# Exploring a minibinder interface with an antirestriction protein

The target is an antirestriction protein from Desulfosarcina ovata, possibly a single domain of it. Its site spans helices, strands and loops, with aromatic and aliphatic side chains interspersed with charged ones.

Target sequence: MSTLCPDYQGGYWTFYDLSNGGFYMAPRLEQALTVESFGWQCQVMLSADAAGLCDCLFAVGELAERSDSDWPIELYHNIRDYALAHPESDGIWKVID

Starting minibinder, 89 residues: MKKIKKIEIDEELEIDEEEDILSIEDLLELAESPEDKILFLAGLLQWYWVERGRRGGLKALFEAGREFFSEVREKIREKIEELRRKRKQ

The predicted pose of the binder on its target:
């Protein structure tokens, strides 16, 4: 069965549950996006999947900085481990570093 | 390795006002169940978007997500109200 939402124009997002305990979501867009790395002052072309990964890492990282719990730190690292093994890992790294 | 789930939410929401901003504690509680992981991430991304703003190339990502997050926001509010009721017991 289809594991992805085919309705592109509805703004639907796909949720990904990772085997290491992490999870993220990304929009269902067919075109690559230009993503800006604020820390590195560069631009990177990423798929919508990879861009969603970066967005989740920024958001979870911010939560981890504001929380006293270790759980957001664990989530961040679980997502990050997946992102660094991703086929687009070189681009993802430039965005999240 | 990853699993892919289809997400389909058909209710409209509006946020961007201070009274609709989720607390960090509420977000952490949303993540304690499988169904709440989706609401947790949707709420966290909305909170982050409000808190930090949007920049550069990620603008297209947030534009594509506007309708999705609007649709899921009511479910987030309902879940937060449920959690608040449980905490008052």
């Amino acid at each position: 069965m289809s594991t992805l939402c085919p309705d592109y124009q509805g703004g639907y997002w796909t949720f990904y549950d990772l085997s290491n305990g992490g999870f993220y979501m990304a929009p269902r867009l067919e075109q690559a996006l230009t993503v800006e790395s604020f820390g590195w002052q560069c631009q990177v072309m990423l798929s919508a999947d990879a861009a969603g990964l970066c967005d989740c890492l920024f958001a979870v990282g911010e939560l981890a900085e504001r929380s006293d719990s270790d759980w957001p730190i664990e989530l961040y690292h679980n997502i990050r481990d997946y992102a660094l093994a991703h086929p687009e890992s070189d681009g993802i790294w430039k965005v999240i570093d | 390795m990853k699993k892919i789930k289809k997400i389909e939410i058909d209710e409209e929401l509006e946020i961007d006002e201070e009274e609709d901003i989720l607390s960090i504690e509420d977000l952490l509680e949303l993540a304690e169940s499988p169904e709440d992981k989706i609401l947790f991430l949707a709420g966290l991304l909305q909170w982050y978007w409000v808190e930090r703003g949007r920049r550069g190339g990620l603008k297209a990502l947030f534009e594509a997500g506007r309708e999705f997050f609007s649709e899921v926001r009511e479910k987030i509010r309902e879940k937060i109200e449920e959690l608040r009721r449980k905490r008052k017991q």

All structures and binding changes here are computed predictions, not measurements. Every substitution is in the binder, and each mutant is built from and compared with the current lead, initially the starting design.

## p.Lys3Arg and p.Lys6Trp

Q: What do p.Lys3Arg and p.Lys6Trp do in the N-terminal loop?

A: Predicted binding is essentially unchanged, so the current lead stays. The pose moves, but neither position holds a steady target contact before or after.

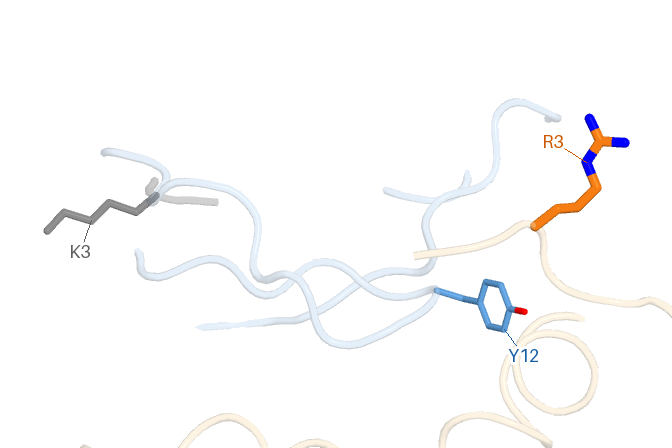
p.Lys3Arg near target Tyr12, with the old binder overlaid on the new pose, the old side chain gray, the new orange and the target blue. The close-ups each come from a single predicted structure, whose polar contacts are dashed; some don't hold up in repeat predictions, and the text doesn't count them.

## p.Leu45Asn and p.Leu61Phe

Q: How does a mutant with p.Leu45Asn and p.Leu61Phe fare?

A: The pair is predicted to impair binding and is dropped. In helix 2, Leu45 nestles against target Trp13, Met25, Asp55 and Cys56, whereas asparagine only hydrogen-bonds to Asp55. Phe61 in helix 3 keeps leucine's partners, so lost nonpolar packing at 45 is the likelier cause.

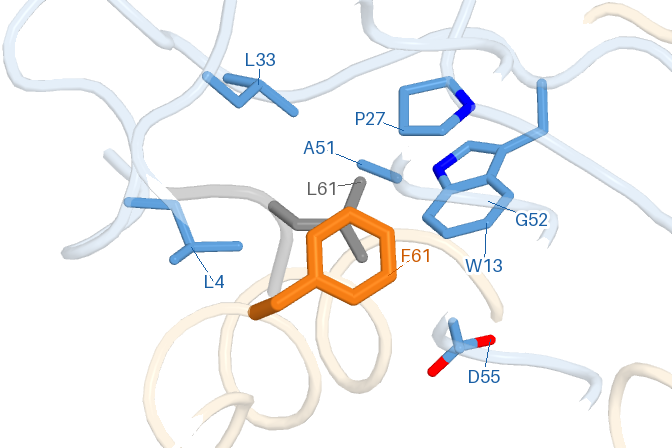
p.Leu61Phe among target Trp13, Pro27, Leu33, Ala51 and Asp55.

## p.Ile24Val and p.Leu41Met

Q: What follows from p.Ile24Val with p.Leu41Met?

A: Modelled binding stays about level, and neither is kept. In helix 1, the smaller Val24 retains target Arg66 but loses Leu63. In helix 2, Met41 retains target Phe23 and Met25 while trading Phe15 and Tyr24 for Cys56, suggesting that a flexible hydrophobic replacement fits.

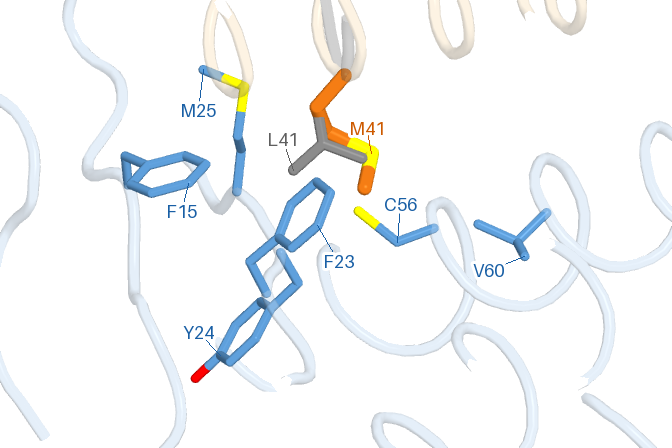
p.Leu41Met beside target Phe15, Phe23, Tyr24, Met25 and Cys56.

## p.Phe40Leu and p.Leu61Phe

Q: What happens with p.Phe40Leu and p.Leu61Phe?

A: No clear binding change is predicted, and the current lead stands. Leu40 in helix 2 still meets target Trp71 but loses Phe23 and Leu63. Phe61 exchanges target Ala51 and Asp55 for Leu29. Both positions remain hydrophobic, which may explain the tolerance.

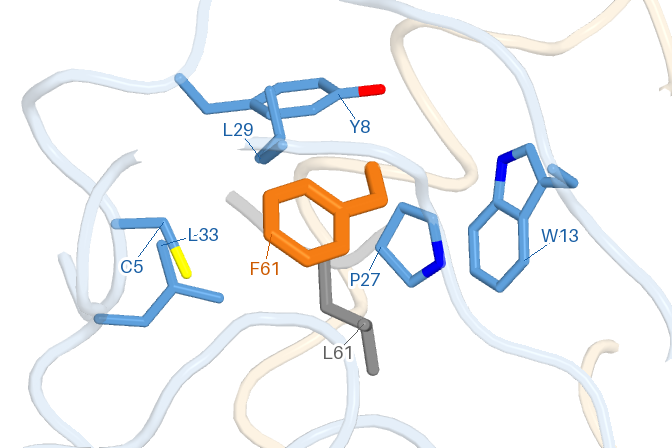
p.Leu61Phe in overlay, near target Trp13, Pro27, Leu29 and Leu33.

## p.Phe62His and p.Phe68Tyr

Q: How do p.Phe62His and p.Phe68Tyr behave in helix 3?

A: They leave predicted binding much the same and are not retained. Position 62 has no lasting target contact either way. Tyr68 preserves an aromatic ring against target Trp13 while swapping Met25 for Tyr12.

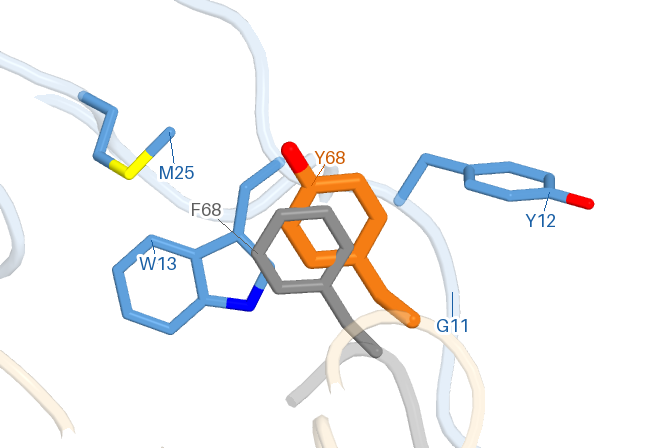
p.Phe68Tyr with target Tyr12, Trp13 and Met25.

## p.Ile4Val and p.Ala64Val

Q: What is the effect of p.Ile4Val plus p.Ala64Val?

A: Computed binding is about equal, so the current lead remains. Loop position 4 stays unengaged. In helix 3, Ala64 only grazes the target, while the bulkier valine rests against its Leu29 without evident benefit.

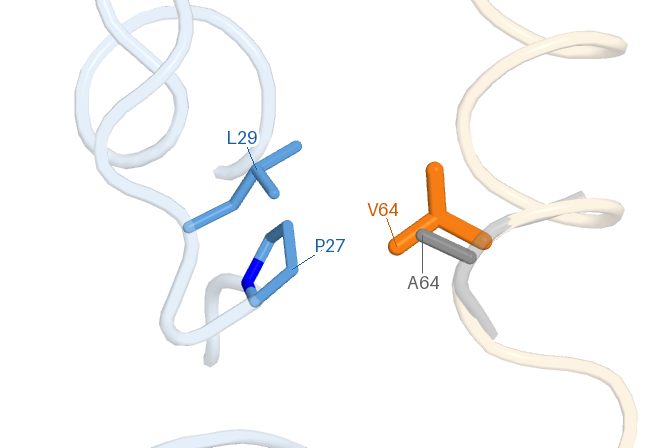
p.Ala64Val beside target Pro27 and Leu29.

## p.Ile24Val and p.Glu32Lys

Q: What does pairing p.Ile24Val with p.Glu32Lys do?

A: This combination is predicted to improve binding and becomes the current lead. Val24 keeps target Leu63 and trades Arg66 for Ser67. As the pose adjusts, binder Leu27 and Trp47 reach target Leu63, and binder Phe69 reaches target Met25. Position 32, also in helix 1, reverses charge without a steady contact. The added packing may explain the gain, but neither substitution is tested alone.

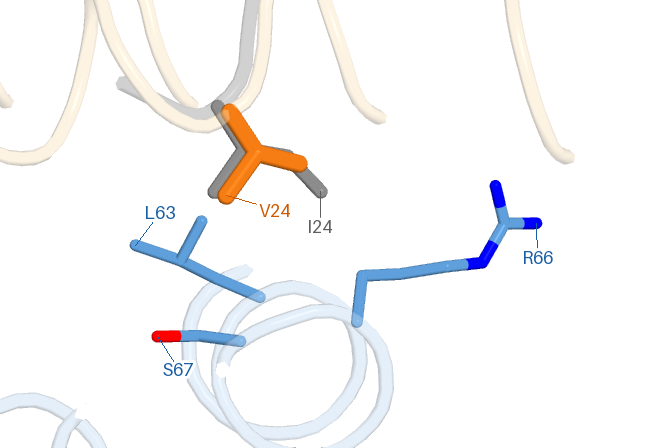
p.Ile24Val near target Leu63, Arg66 and Ser67.

## p.Leu45Asn and p.Phe69Met

Q: How does the current lead respond to p.Leu45Asn and p.Phe69Met?

A: Impaired binding is predicted, and both are discarded. Leu45's packing against target Trp13, Asp55 and Cys56 gives way to glancing contacts. In helix 3, Met69 loses phenylalanine's hold on target Trp13 and Met25. Both Asn45 mutants suggest a preference for a nonpolar residue there, though neither isolates it.

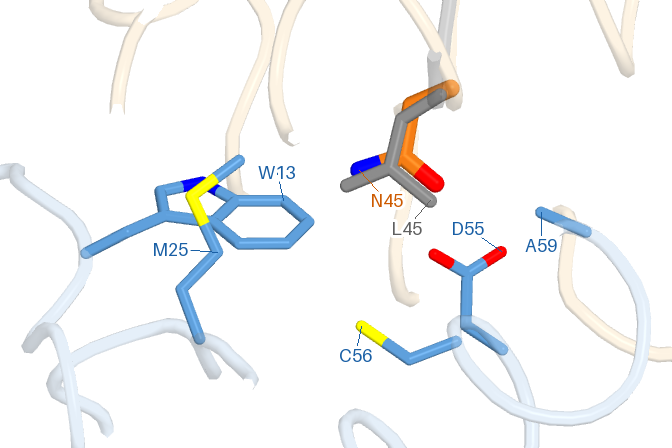
p.Leu45Asn among target Trp13, Met25, Asp55 and Cys56.

## p.Phe40Arg and p.Glu67Gln

Q: What comes of p.Phe40Arg with p.Glu67Gln?

A: The pair is predicted to impair binding severely and is rejected. Arg40 keeps target Trp71 but loses Phe23, Leu63 and Leu75, while position 67 in helix 3 merely brushes the target either way. Leucine at 40 was tolerated despite similar losses, so placing a charge in this hydrophobic patch is the probable problem.

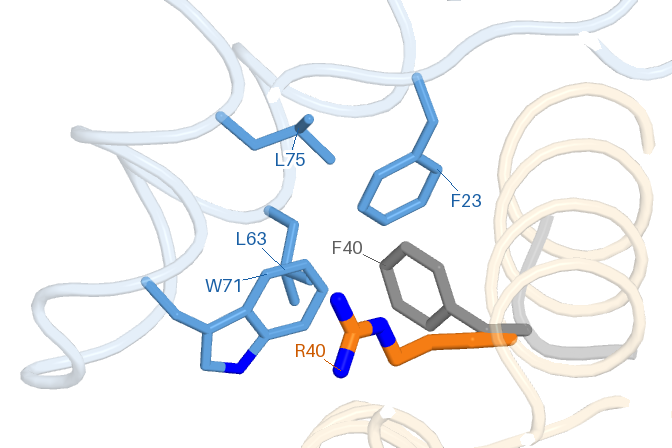
p.Phe40Arg with target Phe23, Leu63, Trp71 and Leu75.

## p.Val24Arg and p.Tyr48Trp

Q: What about the larger side chains of p.Val24Arg and p.Tyr48Trp?

A: Together they are predicted to impair binding, so neither carries forward. Arg24 adds a hydrogen bond to the backbone of target Arg66, and Trp48 in helix 2 keeps target Phe58, Ala59 and Glu62. Binder Trp47 loses target Leu63, but the contacts offer no clear explanation.

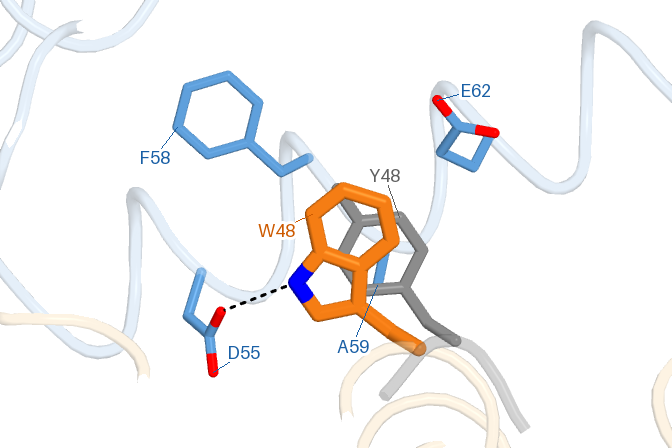
p.Tyr48Trp beside target Phe58, Ala59 and Glu62.

## p.Leu28Ile and p.Leu61Lys

Q: How do p.Leu28Ile and p.Leu61Lys affect the interface?

A: Modelled binding is impaired, and the current lead stays. Leu61 lies against target Trp13, Pro27, Leu33, Ala51 and Asp55, whereas lysine holds none of them. Ile28 in helix 1 gains contacts, so the likelier cause is a charge ill suited to position 61's largely nonpolar surroundings.

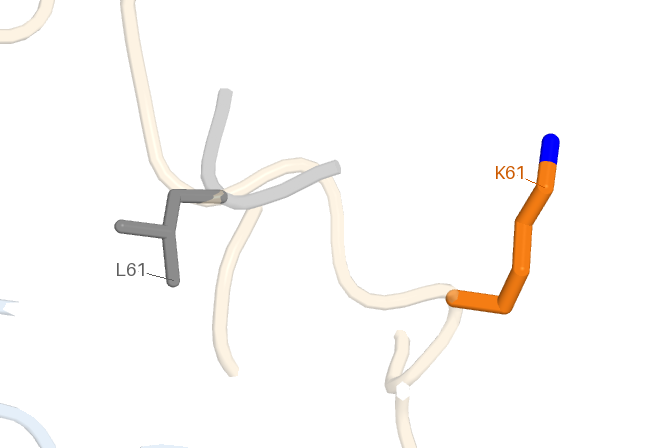
p.Leu61Lys in overlay, with no target residue close enough to draw.

## p.Lys2Asn and p.Ala31Gly

Q: What results from p.Lys2Asn and p.Ala31Gly?

A: Binding is predicted to improve, making this mutant the current lead. Loop position 2 remains unengaged. In helix 1, Gly31 only skims target Trp71, where alanine sat closely, but binder Lys32 now meets that ring. Binder Leu28 gains target Ser67, while Val24 loses target Leu63. Removing the methyl group may let the helix resettle, although the gain belongs to the pair.

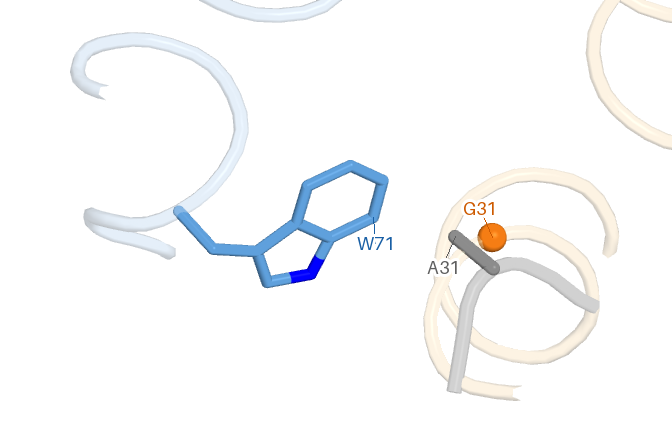
p.Ala31Gly next to target Trp71.

## p.Leu28Phe and p.Glu51Tyr

Q: What do the aromatic substitutions p.Leu28Phe and p.Glu51Tyr bring?

A: They are predicted to impair binding and are set aside. Phe28 keeps target Ser67 and Trp71 but loses Leu63 and Pro72. Tyr51 in helix 2 forfeits glutamate's salt bridge to target Arg66. Binder Leu27 and Trp47 also leave target Leu63, so both packing and charge pairing may contribute.

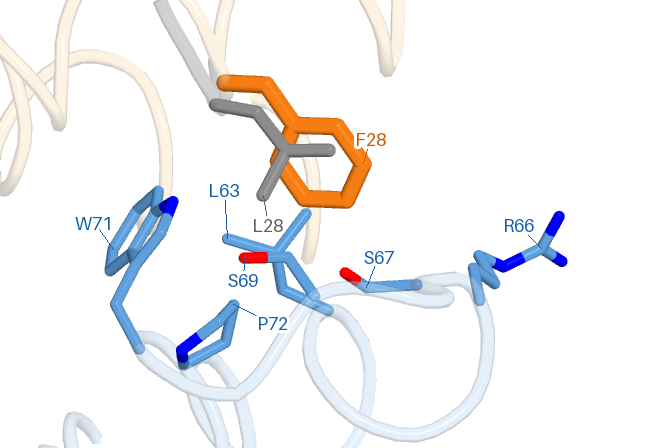
p.Leu28Phe among target Leu63, Ser67, Trp71 and Pro72.

## p.Met1Gln and p.Lys37Arg

Q: How does p.Met1Gln combined with p.Lys37Arg fare?

A: The pair is predicted to improve binding, and both join the current lead. Position 1 has no steady contact. Arg37 in helix 2 preserves lysine's contacts with target Phe15 and Phe23 and its salt bridge to Asp17. Its flat guanidinium group may suit this aromatic, acidic patch, but the pose also changes, bringing binder Glu67 against target Tyr12, so the cause is uncertain.

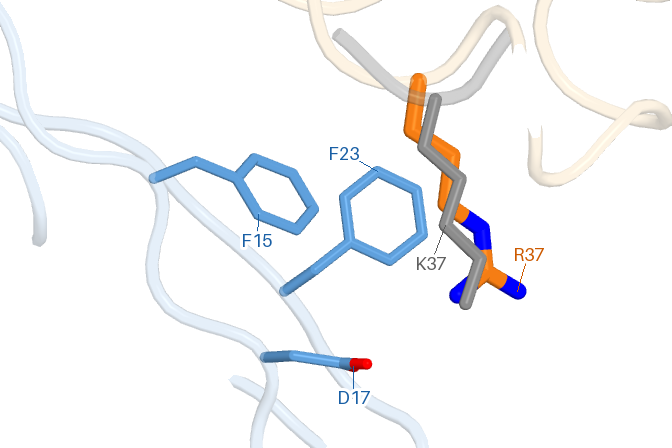
p.Lys37Arg with target Phe15, Asp17 and Phe23.

## p.Gly57Pro and p.Phe68Leu

Q: What happens when helix 3 takes p.Gly57Pro and p.Phe68Leu?

A: The prediction is impaired binding, so neither is adopted. Pro57 sits more firmly against target Val35 and Asp55 than glycine does. Leu68 keeps target Trp13 and Met25 but exchanges Tyr12 for Tyr8, and binder Glu67 also loses target Tyr12. Proline's rigid backbone or the missing aromatic ring could be responsible.

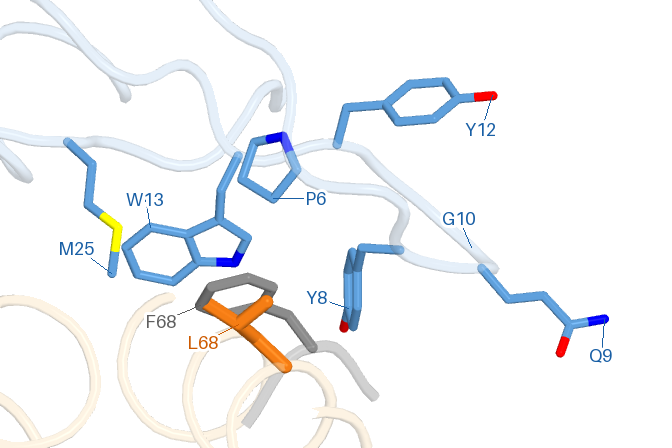
p.Phe68Leu near target Tyr8, Tyr12, Trp13 and Met25.

## p.Lys5Ala and p.Ile9Val

Q: What do p.Lys5Ala and p.Ile9Val change?

A: Predicted binding holds roughly steady, and the current lead is retained. Neither loop position engages the target before or after, although the pose moves and binder Glu67 slips off target Tyr12.

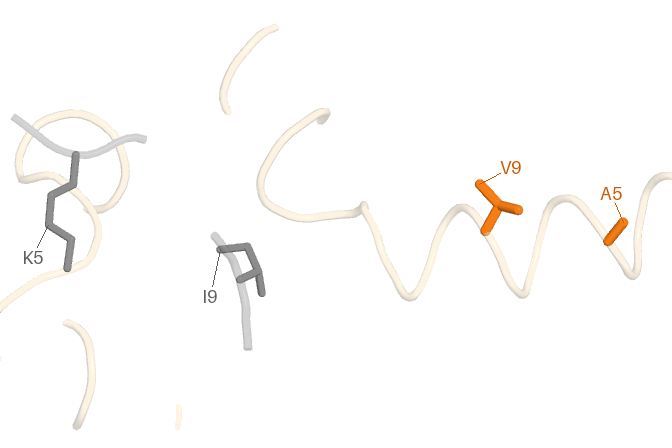
p.Lys5Ala and p.Ile9Val in overlay, with no target residue near enough to draw.

## The overall best design

The best design carries p.Met1Gln, p.Lys2Asn, p.Ile24Val, p.Ala31Gly, p.Glu32Lys and p.Lys37Arg. It is predicted to bind far better than the start, with a confidently modelled interface.

Final sequence: QNKIKKIEIDEELEIDEEEDILSVEDLLELGKSPEDRILFLAGLLQWYWVERGRRGGLKALFEAGREFFSEVREKIREKIEELRRKRKQ

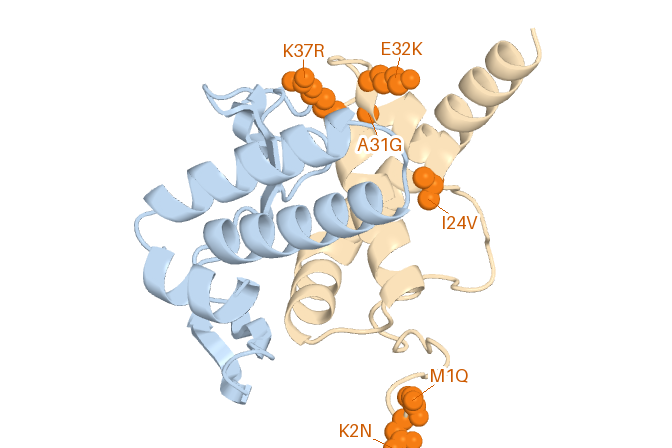
The final complex, with the target pale blue, the binder pale orange and side chains differing from the start as orange spheres.

## What this target wants from a binder

The predictions favor a hydrophobic core on binder helix 2. Phe40, Leu41, Leu44 and Leu45 cover the target from Trp13 and Phe23 to Leu63 and Trp71, with leucine tolerated at 40 and methionine at 41. Complementary charges flank them: binder Arg37, Glu51 and Arg52 pair with target Asp17, Arg66 and Glu62, respectively.

On helix 1, they favor aliphatic Val24, Leu27 and Leu28 around target Leu63, together with Gly31 and Lys32. On helix 3, they favor leucine or phenylalanine at 61 and aromatic rings at 68 and 69, all against target Trp13.

Because substitutions come in pairs, single-position lessons remain inferences. The predictions argue against positive charge at binder position 40 especially, and also at 61, against asparagine at 45, and against giving up the Glu51 salt bridge. Extra bulk at 24, 28 or 48 and proline at 57 also warrant caution.